# Fitting a helical minibinder to a DUF433 protein

A surface that mixes acidic, basic and nonpolar side chains poses a matching problem: a binder must pair opposite charges and cover greasy patches without stranding polar groups away from water. The site considered here, on a DUF433 domain-containing protein from an unclassified Scytonema, is such a surface.

Target sequence: MKKIIKVTSQGISLDQFIIWAVAEKIGILNQPVDDPAFLGITYRSGASGMRVPVLQGTGLRVQTVVIANQQWGLSVPQIADEYNLSENQVHEALAFYVAHSQEIDRAIAAEQAFESHHV

Starting minibinder, 92 residues: RDRDRDRDRDRDRDRERAFRSTLREAERLAREAERAGTLPPRVAAALAAVQRRDERRRRAGGDEPWTARRRRELDDSALDLIDIIVAIRAAQ

Modelled complex:
């Protein structure tokens, strides 16, 4: 009641409150869902509440496999050994990346913007 | 000497260093946010969960061999800490 009648005195207008509520509902409705082409990939909530794609059964994020391949230069068998995965799991994570590259690239960029160099 | 084993040790050392460094940064930012009254409870709980996992590992001793499970845990925790840092900064 108070939020609707005098929203301006609390720093937002009724119009801005409605826009915020609609945007929140759209965000909930637009949460990533499992891609049926990738049965071994599912989404979990990260620590911040962001939905992140992981290899099902392992909790390992797809972006971790992508970094190991692209930045560490590890081959599929080497990544499988590093994390005790099948090579099929590694292939599926890399194929998921190709199909969802904008999502994964954004997650990798966020990780690298905050990489620490503290002593 | 096995050069593959040396590269595994280097990656595991870097993994530990990255986790420790990121944890220190997250803890610093969380203390500042708490003093300013801007630390969201969900983010505080997430940091506490990472801290509890780290404490359990440290209580088990420093001798724990590097397993795939430990690698998964530390890599996932480091990413959770980055999410925490982003969330703290967004709340400011």
């Amino acid at each position: 009641m108070k939020k609707i009648i005098k929203v301006t005195s609390q720093g937002i207008s009724l119009d801005q409150f409605i826009i915020w509520a609609v945007a929140e509902k759209i965000g909930i409705l637009n949460q990533p869902v499992d891609d049926p082409a990738f049965l071994g990939i599912t989404y979990r909530s990260g620590a911040s509440g962001m939905r992140v794609p992981v290899l099902q059964g392992t909790g390992l994020r797809v972006q971790t496999v992508v970094i190991a391949n692209q930045q560490w230069g590890l081959s599929v068998p080497q990544i499988a050994d590093e994390y005790n995965l099948s090579e099929n799991q590694v292939h599926e994570a890399l194929a998921f990346y190709v199909a969802h590259s904008q999502e994964i690239d954004r997650a990798i960029a966020a990780e690298q913007a905050f990489e620490s160099h503290h002593v | 000497r096995d050069r593959d084993r040396d590269r595994d040790r280097d990656r595991d050392r870097d993994r530990e260093r990255a986790f420790r460094s990121t944890l220190r940064e997250a803890e610093r930012l969380a203390r500042e946010a708490e003093r300013a009254g801007t630390l969201p409870p969900r983010v505080a709980a997430a940091l506490a969960a990472v801290q509890r996992r780290d404490e359990r590992r440290r209580r088990a001793g420093g001798d724990e061999p590097w397993t795939a499970r430990r690698r998964r845990e530390l890599d996932d925790s480091a990413l959770d800490l980055i999410d925490i840092i982003v969330a703290i900064r967004a709340a400011q």

All structures and outcomes are computed rather than measured, with each shift in binding reflecting how a structure prediction model rates that variant's interface. Each step alters the working design, meaning the best one so far.

## Aspartate 76 to serine, leucine 79 to proline, valine 86 to arginine

What happens when the binder's third helix takes these changes together?

Prediction: Computed binding goes down sharply, and the variant cannot be placed reliably. Binder Asp76 normally forms salt bridges with target Arg44 and Arg61, while binder Leu79 rests against target Arg61, Gln63 and Glu111. Serine removes the charge and proline tends to break helices, so either could contribute.

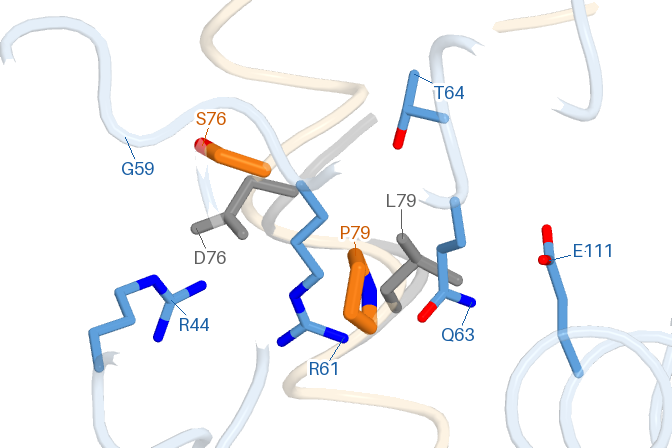
Leucine 79 to proline and aspartate 76 to serine are overlaid on the earlier pose, with old side chains gray, new ones orange, and target residues including Arg44 and Arg61 blue. Dashes in these pictures mark polar contacts in a single prediction; the text counts only contacts that most of the models share.

## Arginine 15 to glutamate

How does reversing a charge in the binder's first helix affect binding?

Prediction: The change is predicted to be very harmful. Binder Arg15 pairs with target Glu82 and hydrogen-bonds to target Tyr83. The variant has no dependable pose, but glutamate would probably repel Glu82, which already lies near binder Asp8 and Asp12.

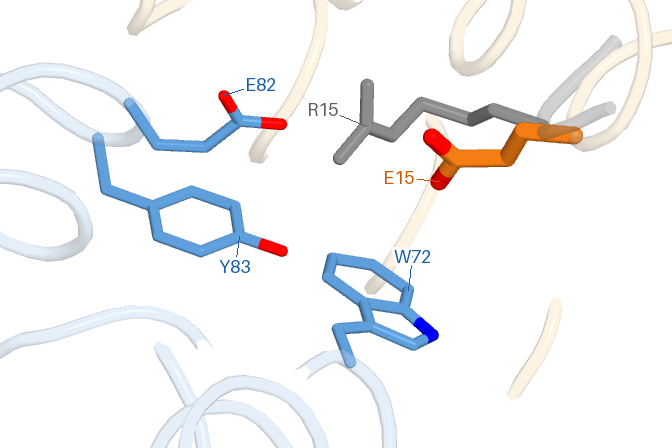
Arginine 15 to glutamate is overlaid near target Trp72, Glu82 and Tyr83.

## Arginine 72 to leucine, aspartate 75 to isoleucine, arginine 89 to asparagine

What follows from neutralizing these third-helix positions?

Prediction: The combination is predicted to impair binding. Binder Arg72 and Asp75 both hydrogen-bond to target Tyr83, which their nonpolar replacements cannot do. In a shifted pose, the leucine meets target Thr64, Ala68 and Tyr83, the other new side chains only graze the target, and binder Arg11 loses its salt bridge to target Glu82. The new packing apparently fails to compensate.

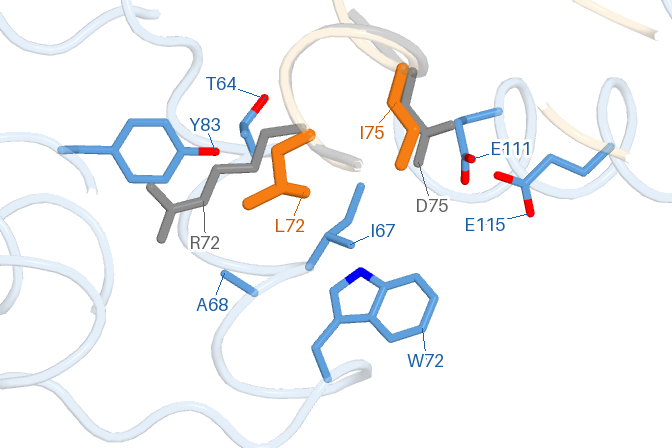
Arginine 72 to leucine and aspartate 75 to isoleucine appear with target Thr64, Ala68, Tyr83 and Glu111.

## Serine 21 to tyrosine, arginine 24 to phenylalanine, arginine 72 to tryptophan

How do aromatic rings fare in the binder's first and third helices?

Prediction: They bring a large predicted loss and leave the binding mode uncertain. Binder Ser21 and Arg24 have little or no target contact, whereas binder Arg72 lies against target Leu60 and hydrogen-bonds to the backbone of target Tyr83. That makes the bulky tryptophan a plausible, though unisolated, cause.

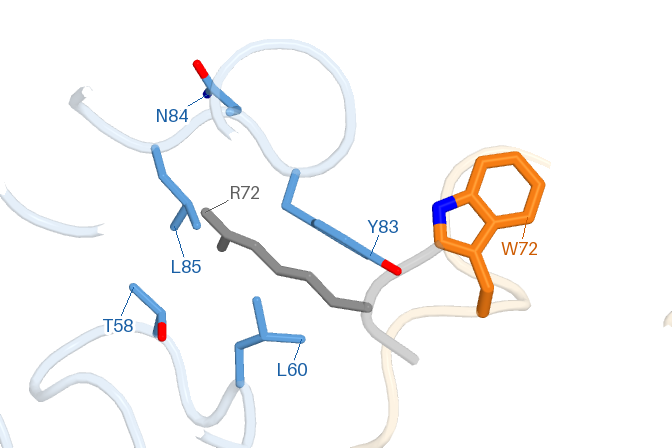
Arginine 72 to tryptophan is overlaid near target Leu60, Tyr83 and Asn84.

## Arginine 89 to glutamate

What does a charge reversal near the binder's C terminus do?

Prediction: It is predicted to be harmless, but offers no gain and is not kept. The arginine has no consistent partner here, and glutamate only brushes target His118. The pose moves and binder Ile82 leaves target Glu111, with little net effect.

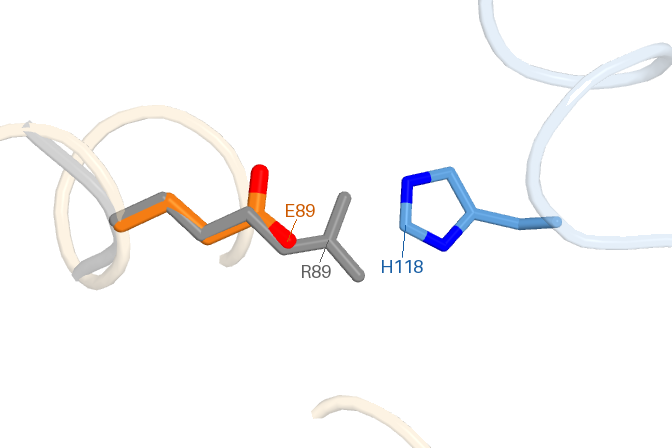
Arginine 89 to glutamate appears with target His118.

## Arginine 71 to methionine, arginine 89 to asparagine

What if these third-helix arginines both become neutral?

Prediction: The pair is predicted to diminish binding greatly, and no trustworthy complex emerges. Binder Arg71 sits against target Glu82 and Tyr83, donating a hydrogen bond to the Glu82 backbone. Methionine's side chain cannot do this, which seems more important than replacing the unengaged binder Arg89.

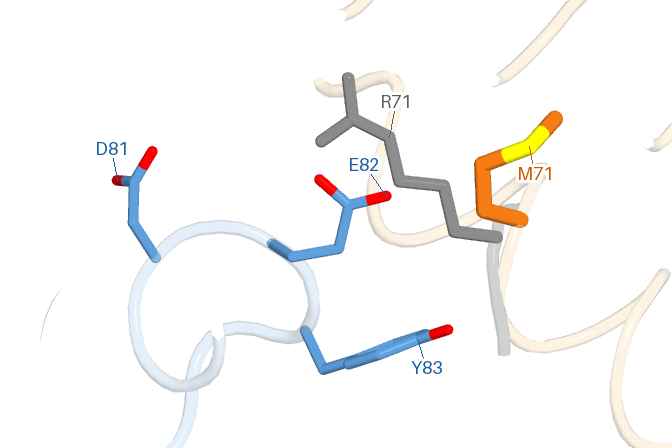
Arginine 71 to methionine is overlaid near target Asp81, Glu82 and Tyr83.

## Glutamate 25 to glutamine

How does an amide compare with an acid at this first-helix position?

Prediction: Computed binding goes down. Glutamine keeps the glutamate's contact with target His118 and adds a hydrogen bond to it, while the pose shifts. These contacts do not explain the loss, but they show that an extra hydrogen bond guarantees nothing.

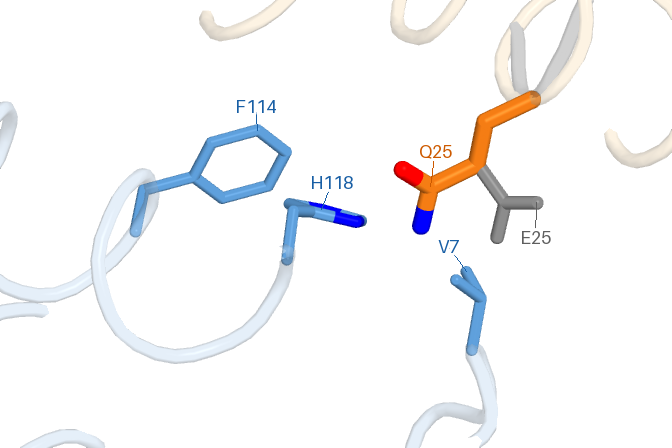
Glutamate 25 to glutamine appears with target Val7, Phe114 and His118.

## Leucine 29 to phenylalanine, alanine 46 to glutamate

What comes of a ring in the binder's first helix and an acid in its second?

Prediction: The pair is predicted to improve binding, and both changes enter the working design. Binder position 29 has no lasting target contact before or after, and position 46 touches target Ala47 either way. Binder Ala87 now also reaches Ala47, but this small difference leaves the gain largely unexplained.

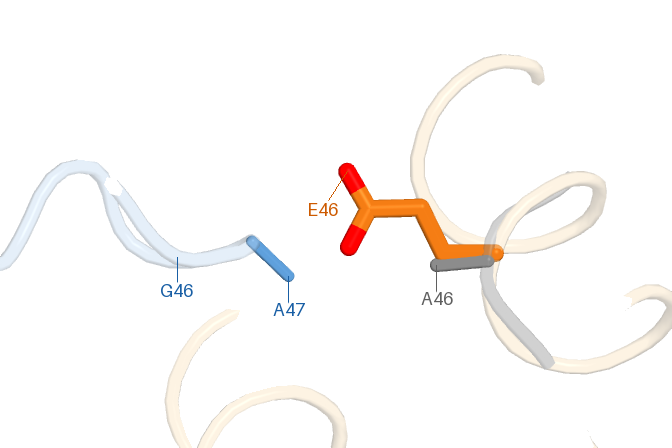
Alanine 46 to glutamate appears with target Gly46 and Ala47.

## Arginine 11 to phenylalanine, arginine 71 to glutamate, aspartate 83 to phenylalanine

How does the design respond when its first and third helices trade charges for rings and an acid?

Prediction: Computed binding goes down steeply, with no credible placement. Binder Arg11 and Arg71 both contact target Glu82, so their replacements remove a salt bridge and may add repulsion. Binder Asp83 hydrogen-bonds to the target loop at Ala47 and Ser48, which a phenyl ring cannot do. Any of these could matter.

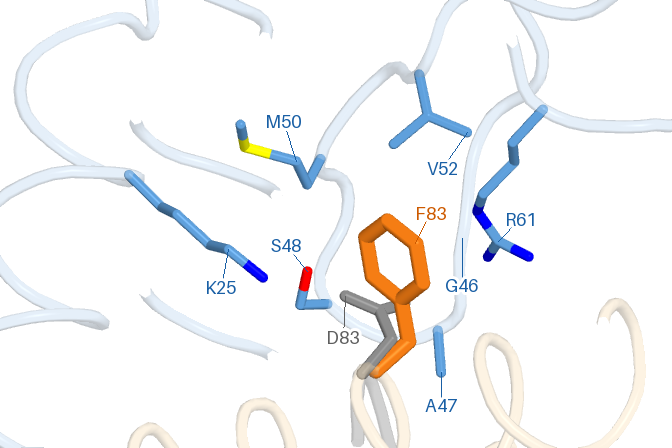
Aspartate 83 to phenylalanine is overlaid near target Gly46, Ala47, Ser48 and Arg61.

## Arginine 11 to histidine, aspartate 75 to valine

What is the effect of a shorter side chain in the first helix and a nonpolar one in the third?

Prediction: The result is a predicted loss. Histidine gives up the arginine's contacts with target Trp72, Leu74 and Glu82. Valine touches target Glu111 in place of the aspartate's hydrogen bond to target Tyr83. The binder shifts and its Arg15 also loses its salt bridge to target Glu82, suggesting that these polar contacts support one another.

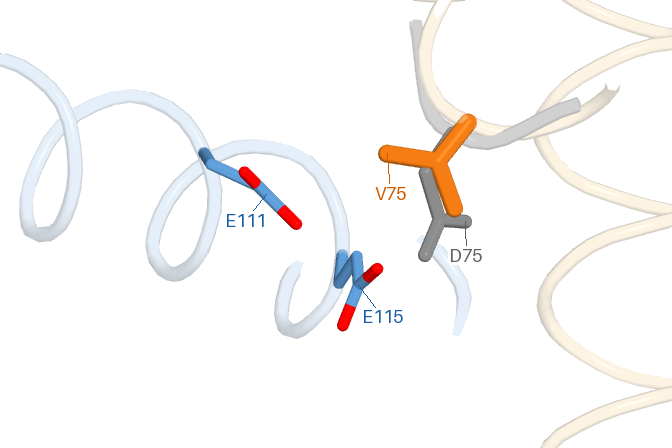
Aspartate 75 to valine appears with target Glu111 and Glu115.

## Aspartate 76 to glutamate

Does the length of this third-helix acid matter?

Prediction: The longer acid is predicted to be helpful and joins the working design. It retains the salt bridges to target Arg44 and Arg61, nestles against target Leu60 and Arg61, and hydrogen-bonds to target Thr64 and the Arg61 backbone. The extra methylene probably supplies useful reach, outweighing some packing lost by binder Arg71 and Arg72.

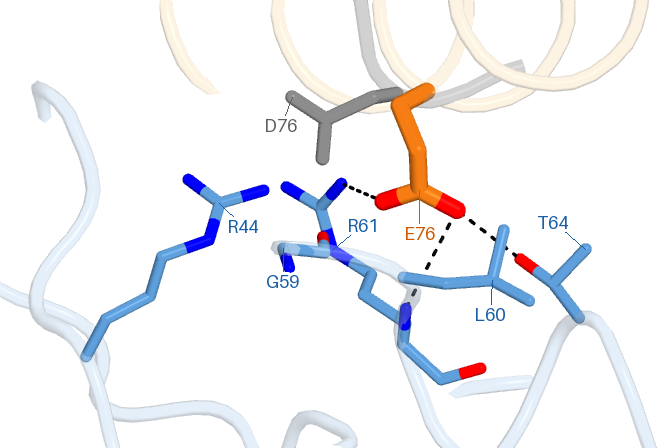
Aspartate 76 to glutamate appears with target Arg44, Leu60, Arg61 and Thr64.

## Alanine 18 to arginine, threonine 22 to leucine, arginine 89 to methionine

What happens with larger first-helix side chains and an uncharged one late in the third helix?

Prediction: Together they are predicted to boost binding, and all are carried forward. Binder positions 18 and 22, previously almost idle, now lie against target Glu115, with the arginine forming a salt bridge. Binder Arg89, by now paired with target Asp15 and touching Ile18, gives way to a methionine among target Ile12, Phe17 and Phe114. A flexible nonpolar chain plausibly suits that patch, though its share of the gain is unknown. Binder Phe29 and Val86 also gain contacts with target Gln10 and Trp20, respectively.

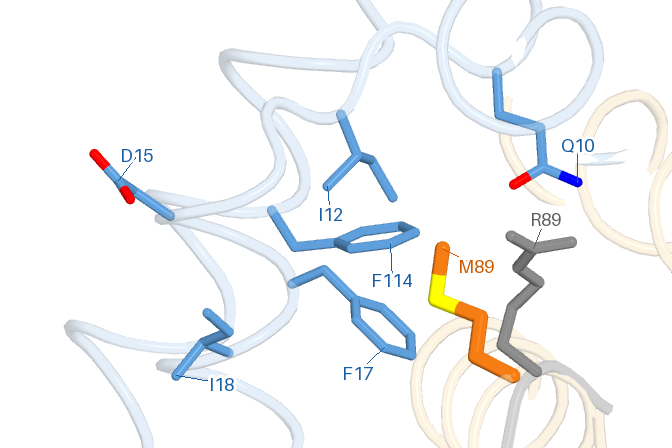
Arginine 89 to methionine appears with target Ile12, Asp15, Phe17, Ile18 and Phe114.

## Arginine 18 to alanine, glutamate 46 to alanine, methionine 89 to glutamate

What if the first and second helices regain their alanines while the third takes an acid?

Prediction: This set is predicted to impair binding severely. Binder position 18 loses its salt bridge to target Glu115, and position 89 leaves the nonpolar patch, while position 46 still touches target Ala47. Glutamate 89 is tolerated in the earlier step, where it replaces an idle arginine. Here it displaces a packed methionine, which probably adds to the cost.

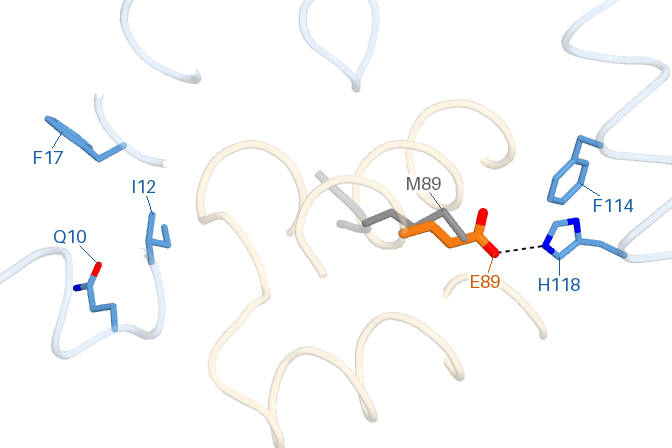
Methionine 89 to glutamate appears with target Ile12, Phe17 and Phe114.

## Glutamate 25 to leucine

How does a nonpolar side chain fare at this first-helix position?

Prediction: Computed binding is essentially unchanged, so the working design keeps glutamate. Leucine settles against target Phe114 and His118, where glutamate only skims the histidine. Extra packing here appears to add little.

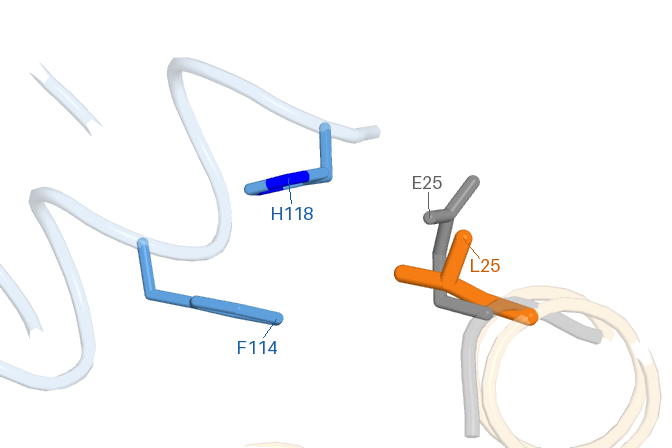
Glutamate 25 to leucine appears with target Phe114 and His118.

## Arginine 28 to tyrosine, phenylalanine 29 to leucine, valine 86 to proline

What results from changing these first-helix neighbors along with a third-helix valine?

Prediction: A large predicted loss follows, without a reliable pose. In the working design, binder Arg28 hardly reaches the target, binder Phe29 touches target Gln10, and binder Val86 meets target Trp20 and Glu24. Proline lacks the backbone NH that a helix uses and may distort this region, although the other changes could contribute.

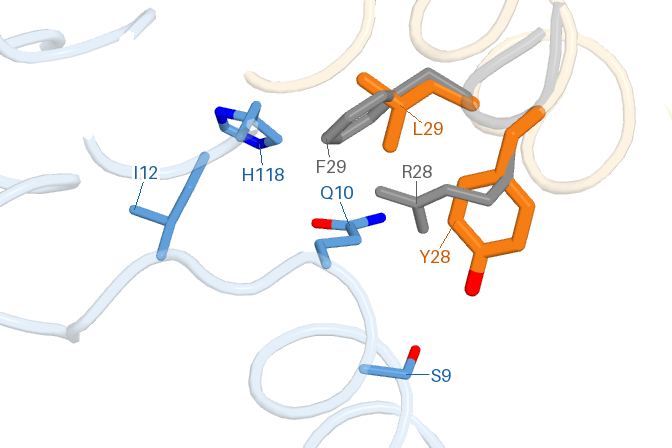
Phenylalanine 29 to leucine and arginine 28 to tyrosine are overlaid near target Gln10, Ile12 and His118.

## Arginine 18 to glutamine, isoleucine 82 to valine, aspartate 83 to lysine

How does a neutralized first-helix position combine with a trimmed side chain and a reversed charge in the third?

Prediction: The combination is predicted to be very harmful, leaving the binder's placement unresolved. Glutamine cannot keep the salt bridge to target Glu115, and valine offers less surface to target Glu111 and Phe114. Lysine cannot accept hydrogen bonds from the target's Ala47 and Ser48 as aspartate can, and may repel target Arg61. These possible costs cannot be separated.

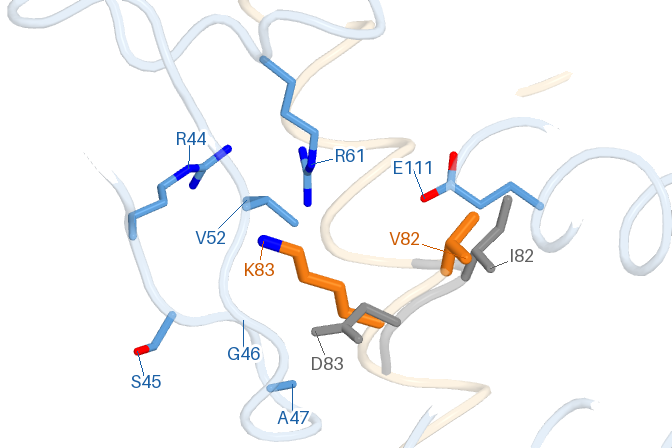
Aspartate 83 to lysine and isoleucine 82 to valine are overlaid near target Ala47, Ser48, Arg61 and Glu111.

## The resulting design and what the target favors

The best design overall combines alanine 18 to arginine, threonine 22 to leucine, leucine 29 to phenylalanine, alanine 46 to glutamate, aspartate 76 to glutamate and arginine 89 to methionine. It shows a large predicted gain over the start, with a confidently modelled interface.

Final sequence: RDRDRDRDRDRDRDRERRFRSLLREAERFAREAERAGTLPPRVAAELAAVQRRDERRRRAGGDEPWTARRRRELDESALDLIDIIVAIMAAQ

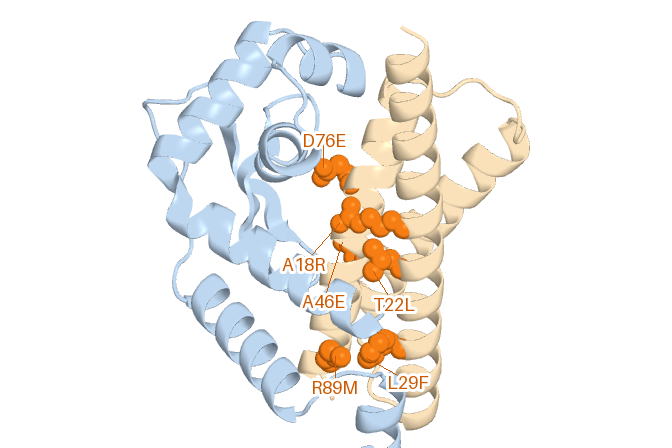
The whole final complex shows the target in pale blue and the binder in pale orange, with side chains that differ from the start as orange spheres.

The predictions favor an intact third helix with acids along its middle. Binder Glu76 and Asp80 pair with target Arg44 and Arg61, and glutamate is preferred to aspartate at 76. Binder Asp75 hydrogen-bonds to target Tyr83, and binder Asp83 to the target loop at Ala47 and Ser48.

On either side, they favor arginines: binder positions 11, 15, 71 and 72 around target Glu82 and Tyr83, and binder position 18 opposite target Glu115. Nonpolar side chains at binder positions 79, 82, 85, 86 and 89 complete the interface, with Met89 covering target Ile12, Phe17 and Phe114. Of these preferences, only those at 15 and 76 rest on isolated changes; the others are inferred from contacts and grouped changes.

The predictions argue against proline in the third helix, an acid at binder position 15, and trading hydrogen-bonded side chains for nonpolar ones. Added contacts with target His118 from binder position 25 bring no predicted benefit.